# Tuning a nanobody against a DICT domain-containing protein

The target is a DICT domain-containing protein from Actinomycetota, possibly just one domain of it: MRQASKSLLLEVSRHLERQAMSSTSSAVVLATFQNPRHLTPATVDRYSSLAAQAAFVGALGADMPAEPATGVRGATLEQGDPVLGEWDVAVIGPHFAGALVSRDLGDDGPDHDRRFSYVLTHDRTLAVQVACALMARV

The starting binder is a nanobody (VHH): EVQLVESGGGQVETGGSLRLSCQASGSISSFYAVAWFRQRPGKEREFVATIRIGLGEETYGSSVKGRFTISRDNAKSTVYLQMNSLKPEDTAVYYCYAEKGAERSWGQGTQVTVSS

Modelled complex:
Amino acid sequence: MRQASKSLLLEVSRHLERQAMSSTSSAVVLATFQNPRHLTPATVDRYSSLAAQAAFVGALGADMPAEPATGVRGATLEQGDPVLGEWDVAVIGPHFAGALVSRDLGDDGPDHDRRFSYVLTHDRTLAVQVACALMARV
Amino acid sequence: EVQLVESGGGQVETGGSLRLSCQASGSISSFYAVAWFRQRPGKEREFVATIRIGLGEETYGSSVKGRFTISRDNAKSTVYLQMNSLKPEDTAVYYCYAEKGAERSWGQGTQVTVSS
């Protein structure tokens, strides 16, 4: 299990999201958010743009609104769900597949320097497994 | 339909160890995740540990991290929870939980009692 800073995982997650912005617009994007405060106006704008291009965008987390950004399907994770508190991103398209699964290590450092354990995969079978698990919660 | 059967529960003294087993009715190699939850009398069910079978990722609840270890044996279609340095507050019914595609399955539970 590898560790990385929040700032690096932000770049990794944005890399995965950019794969969904292809001209074919057939991608499925599913993400979990550790905390509702991470739905900043910038993130809301980014996810609205994803929803305009992708076939489906789902956002999951504690206390998640039904439509957290225009075109995005929101889903609230129940207390006790093992996915609750994770920061996951799964992107499945016809020519690419990838998933980031990560979790805060609980350190007290500055937000951008907080460390996460993570797994990143481009194996389509594994990425689809992540996507299916997240979709089942939508 | 996935069926899960837990075993290995029982009574143990504080500081002791137990190993729980969760055997699935079929191969676990295609499962997304297998997890353990527990429920103390009068309390809500709480997360204990999970293993993502394909990814190999293991996650632990804060109250058990460093004392409990989740593992699997794909050939036996079994997931284990090794519980060390047990405390009276670990007393609970422990449930196995699995995800395969969209299917979510629970075992019947096994009682663990940690005596002073």

The site spanned a helical patch (L126, Q129, V130, A133, A136, R137), a strand surface (V101 to R103, S117 to V119, T121) and loop residues including P82 and E86. Initially, binder Y32, E99 and R104 met the helical patch, CDR2 covered the strands, and binder F37, F47 and Y97 surrounded target P82.

Numbering is sequential along each chain rather than following an antibody scheme. All structures and binding changes here came from a structure prediction model's assessment of each variant, and none was measured.

## Y32S

Y32S in CDR1 was predicted to impair binding. The tyrosine had rested on target Q129, V130 and A133, whereas serine only grazed Q129. A new salt bridge from binder R52 to target D88 apparently could not compensate, and Y32 stayed.

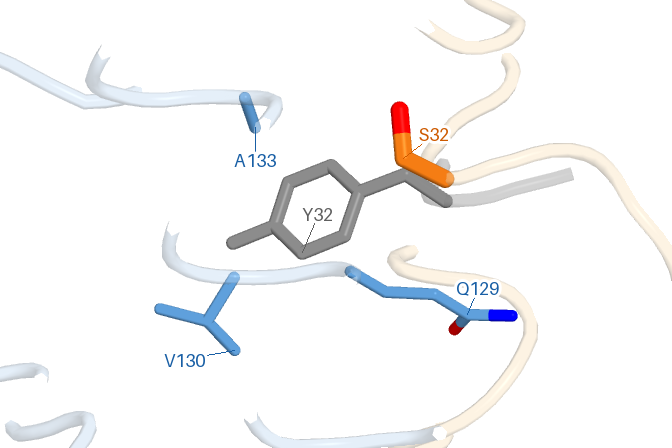
Y32S beside target Q129, V130 and A133, with the old side chain gray, the new one orange and target residues blue. In every panel, a dashed line is a polar contact in that particular model; only those that persist from model to model count as bonds in the text.

## A102L

A102L in CDR3 gave a predicted gain and became the running best. Alanine had hardly reached target A136, but leucine packed against C132, M135 and A136, a largely nonpolar patch that plausibly suited the longer side chain. Binder S30 also gained a backbone hydrogen bond to target Q129.

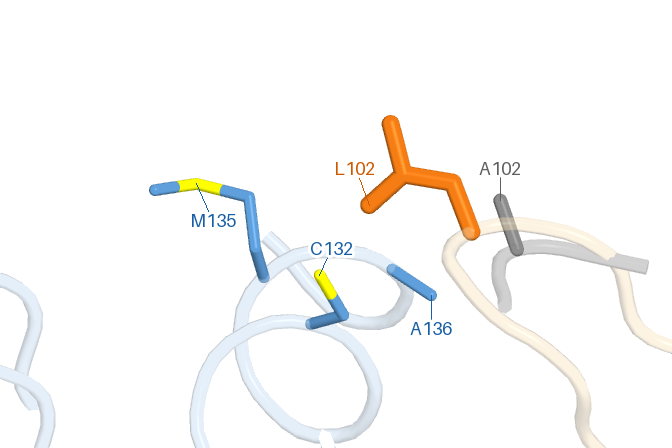
A102L with target C132, M135 and A136.

## G101P

With G101P in CDR3, computed binding fell sharply. The glycine had sat at the edge of contact with target C132 and A133, and the model could not place the variant with confidence. Proline restricts the backbone and may have excluded a conformation this loop needed. Glycine was retained.

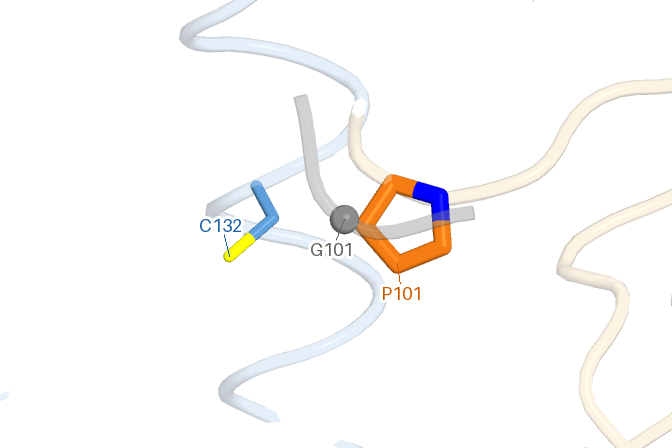
G101P near target C132.

## E57F

E57F in CDR2 was predicted to stabilize the complex. Glutamate had touched only target M1, while phenylalanine also spread over V101, S102, S117, Y118 and V119. A broad, uncharged ring probably covered these valine-bearing strands better than a carboxylate. Although binder L102 eased away from target C132 and M135, this became the running best.

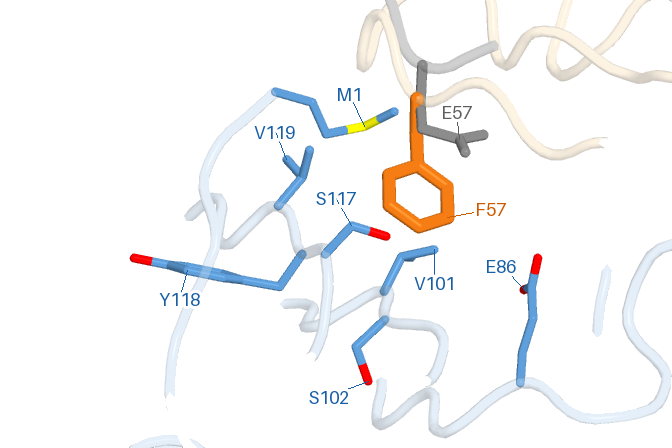
E57F with target M1, E86, V101, S102 and S117 to V119.

## K100R

K100R in CDR3 left predicted binding essentially unchanged. Both residues are positively charged, and neither held a lasting contact with the target. The running best kept lysine.

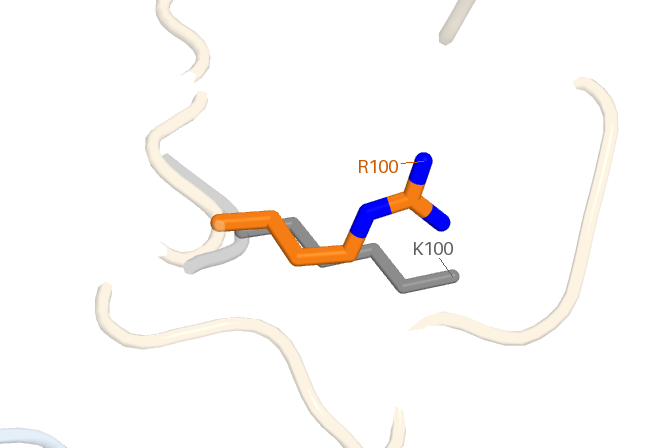
K100R, with no target residue near enough to draw.

## F57R

F57R brought a predicted loss. Arginine hydrogen-bonded to target S117 and still lay against V119, but gave up the rest of the ring's footprint. The polar contact seemed a poor trade for that coverage, even with binder L102 back on target C132 and M135. F57 remained.

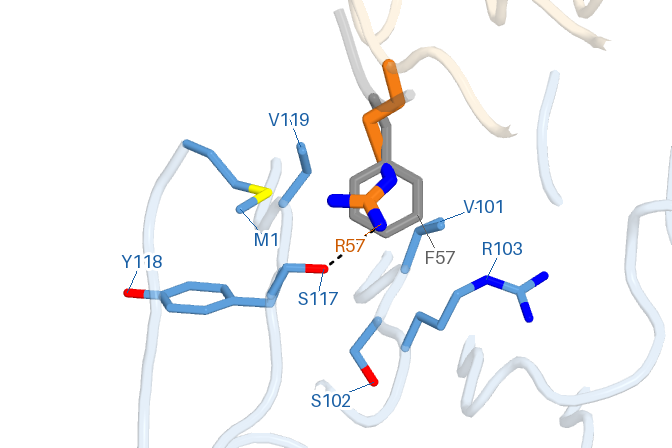
F57R with target M1, V101 to R103 and S117 to V119.

## G54P, F57S, E58I and L102A

Together, G54P, F57S, E58I and L102A were predicted to destabilize the complex severely. No reliable binding mode emerged. Binder G54 had skimmed target L126, F57 had covered the strands, E58 had touched M1, and L102 had brushed C132 and A136. Undoing both earlier gains while stiffening CDR2 offered several possible causes, none separable, and the set was dropped.

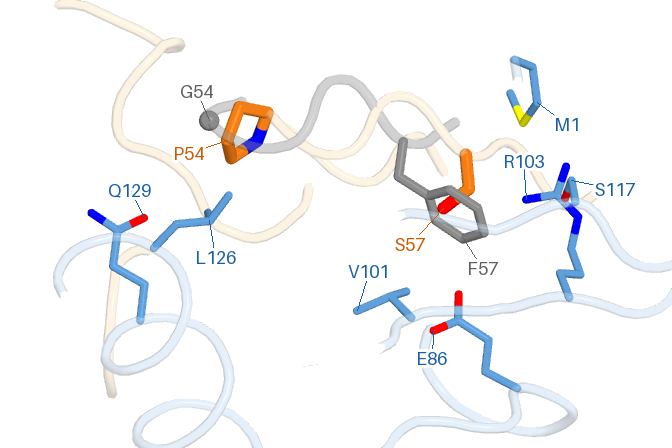
F57S and G54P with target M1, E86, V101, R103, S117, L126 and Q129.

## F31Y, R52F and E58F

Computed binding dropped steeply with F31Y, R52F and E58F. The nanobody docked differently: its residue 31 moved from the fringe of target Q129 to that of P82, and residue 58 from M1 to the edge of L126 and Q129. F52 lay on target M1, V101 and V119 in place of arginine's salt bridge to E86. Losing that charge pair may have mattered, but it was not tested alone. The running best stood.

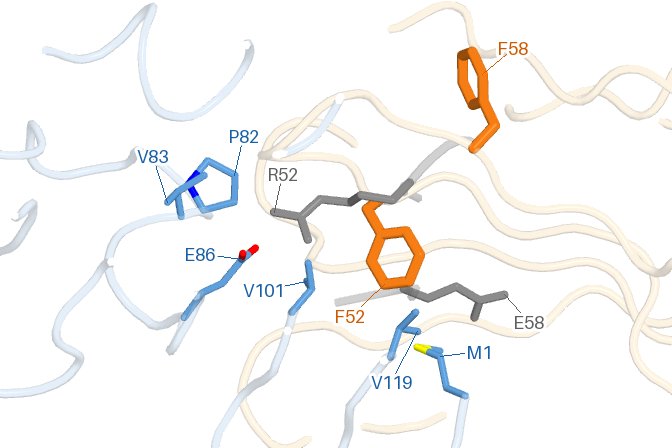
R52F and E58F with target M1, P82, V83, E86, V101 and V119.

## Y32F

Y32F produced a large predicted loss. Phenylalanine sat on the same target residues as tyrosine (Q129, V130 and A133), so the contacts did not explain it. Only the hydroxyl was missing, yet the penalty exceeded that for serine, suggesting that ring packing was not the whole story. Tyrosine stayed.

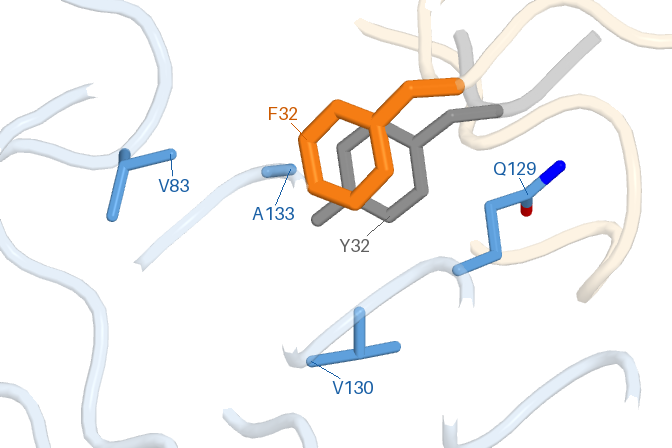
Y32F with target V83, Q129, V130 and A133.

## G56P

G56P in CDR2 was predicted to weaken binding. Glycine had only brushed target M1, and proline added just a glancing touch on V119. Elsewhere, binder T59 gained a hydrogen bond to target R103, but Y32 lost Q129, L55 lost V101, and F47 shifted from P82 to R103. A stiffer loop may have nudged the whole interface, and proline was not kept.

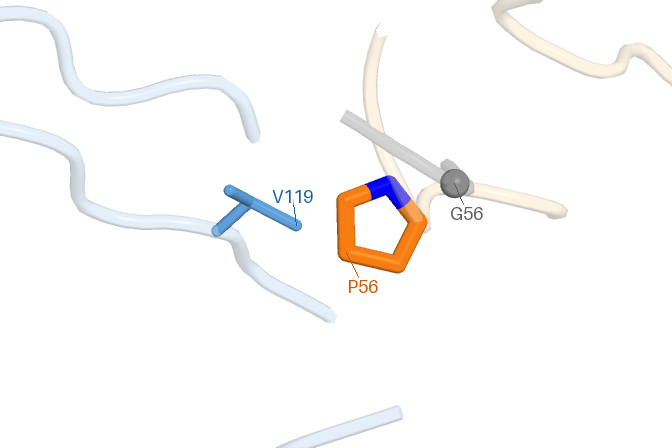
G56P near target V119.

## A33S, R52K and F57Q

Computed binding went up with A33S, R52K and F57Q, making this the running best. Binder residue 33 had no persistent target contact before or after. K52 preserved the salt bridge to target E86 and added packing on V101. Q57 covered less than phenylalanine, but kept V101 and V119 and hydrogen-bonded to the V101 backbone. Binder L102 also regained target C132 and M135. No single substitution could be credited.

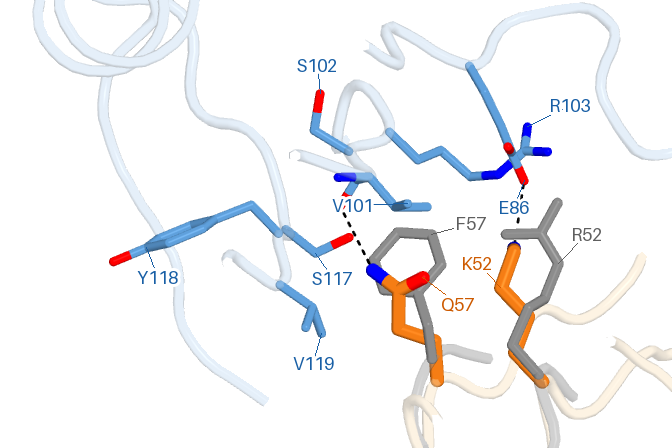
F57Q and R52K with target E86, V101 to R103 and S117 to V119.

## S29L, S30L, L55A and E99D

The combination of S29L, S30L, L55A and E99D was predicted to impair binding greatly. The model found no convincing placement. Binder S29 had lacked a regular partner, but S30 had made a backbone hydrogen bond to target Q129, L55 had packed on V101 and L126, and E99 had paired with R137. Shortening the last two side chains could have removed both nonpolar and charged anchors. None of these was carried forward.

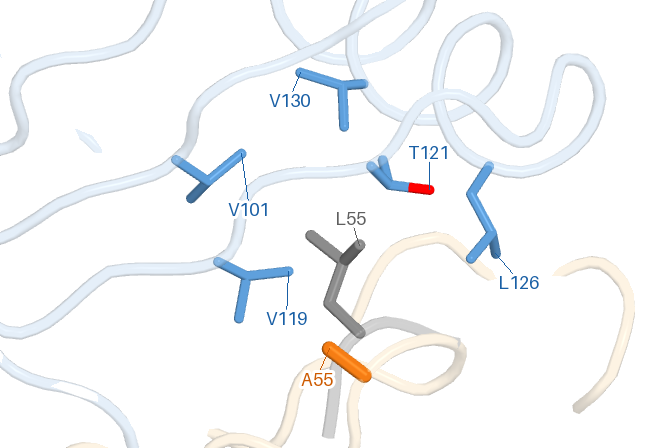
L55A, overlaid on the earlier design's pose, with target V101, V119, T121, L126 and V130.

## G56N, Q57F, K100R and L102V

G56N, Q57F, K100R and L102V jointly were predicted to improve binding, and all entered the running best. F57 exchanged glutamine's hydrogen bond for wider coverage of target V101, S102 and S117 to V119. Binder residues 56 and 100 still had no stable contacts, and V102 withdrew from target C132 and M135, only grazing A136. Meanwhile, binder A35 picked up target P82, and F37 reached G80 and D81. The ring and closer loop packing were plausible contributors, though neither was isolated.

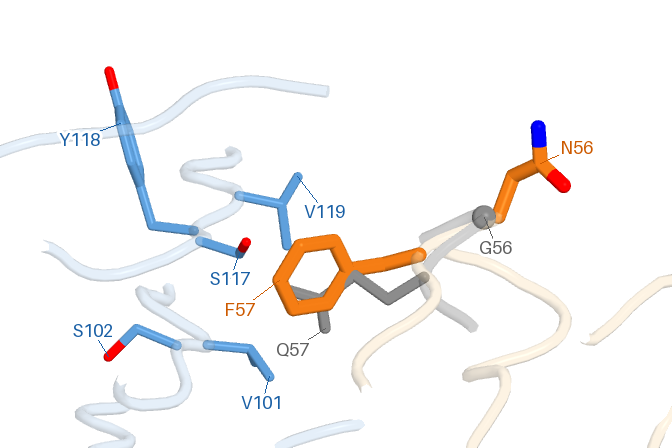
Q57F and G56N with target V101, S102 and S117 to V119.

## K52R, F57S, V102L and E103R

K52R, F57S, V102L and E103R amounted to a predicted loss. S57 left the strands and touched only target M1. R52 kept the bridge to target E86 but came near the like charge of target R103, and the new loop contacts of binder A35 and F37 disappeared. Leucine's return to target C132, M135 and A136 seemingly could not offset this. Binder residue 103 had no consistent contact either way. The set was discarded.

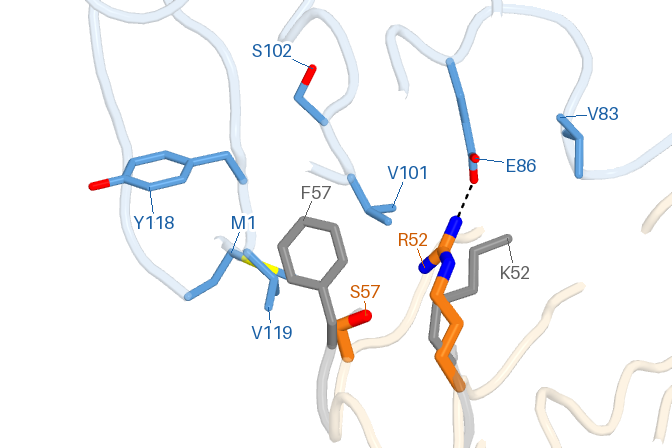
F57S and K52R with target M1, V83, E86, V101, S102, Y118 and V119.

## Y32H, T50I and Y97F

Y32H, T50I and Y97F were predicted to destabilize the complex markedly. In the altered pose, H32 left the helical patch for target P82 and R103, hydrogen-bonding to the backbone of P82 and L84. Binder residue 50 moved from the margins of target P82, E86 and R103 to M1, and residue 97 lost P82. The result fitted the earlier sensitivity of Y32 without establishing it as the cause, and the running best held.

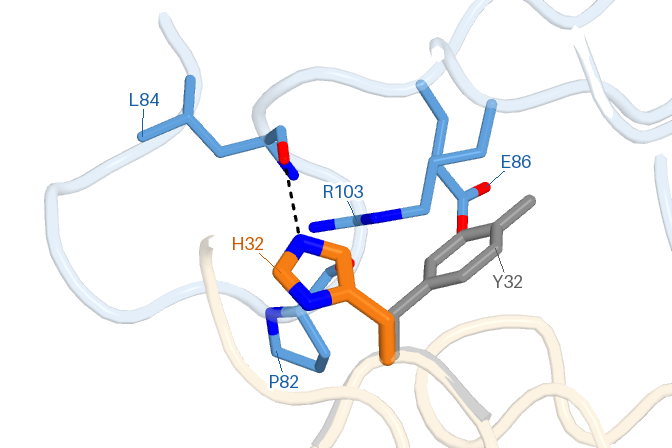
Y32H, with the old binder overlaid on the new pose, beside target P82, L84, E86 and R103.

## Y32F, T50W, F57L and Y97E

A large predicted loss followed Y32F, T50W, F57L and Y97E. The variant could not be docked with confidence. Y32F had already been costly alone. The other substitutions added bulk where binder T50 had skimmed target P82, E86 and R103, removed the ring covering the strands, and put a charge where Y97 had packed on target P82. None was adopted.

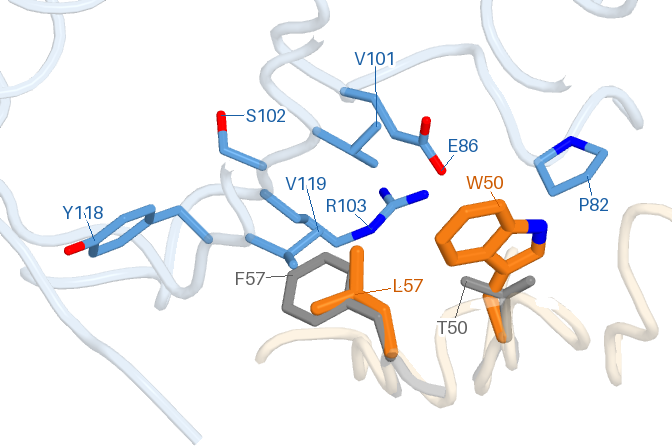
F57L and T50W, overlaid on the earlier design's pose, with target P82, E86, V101 to R103, Y118 and V119.

## The overall best design

The best design carried A33S, R52K, G56N, E57F, K100R and A102V relative to the start. Its predicted binding was far better, with a confidently modelled interface.

Final sequence: EVQLVESGGGQVETGGSLRLSCQASGSISSFYSVAWFRQRPGKEREFVATIKIGLNFETYGSSVKGRFTISRDNAKSTVYLQMNSLKPEDTAVYYCYAERGVERSWGQGTQVTVSS

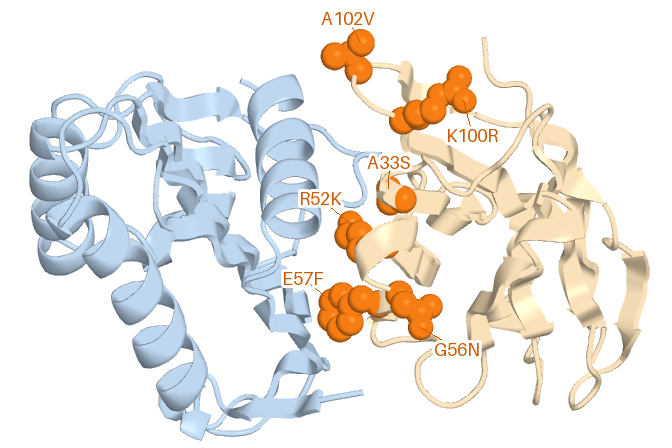
The final complex, with the target pale blue, the binder pale orange and side chains differing from the start as orange spheres.

## What this target wants from a binder

The predictions favored tyrosine specifically at binder position 32, against target Q129, V130 and A133. At position 57 they preferred phenylalanine to glutamate or arginine for covering the strands around target V101 and V119, although glutamine worked in one combination. At position 102, leucine beat alanine beside target A136, while valine sufficed alongside other substitutions.

The favored designs also kept a positive residue at 52 for target E86, E99 for target R137, L55 on the nonpolar surface around target L126, and aromatic F37, F47 and Y97 around target P82. These rested on weaker evidence, since none was changed alone.

The predictions argued against replacing binder Y32, even with phenylalanine, against charge or a very small side chain at 57, and against proline at 56 or 101.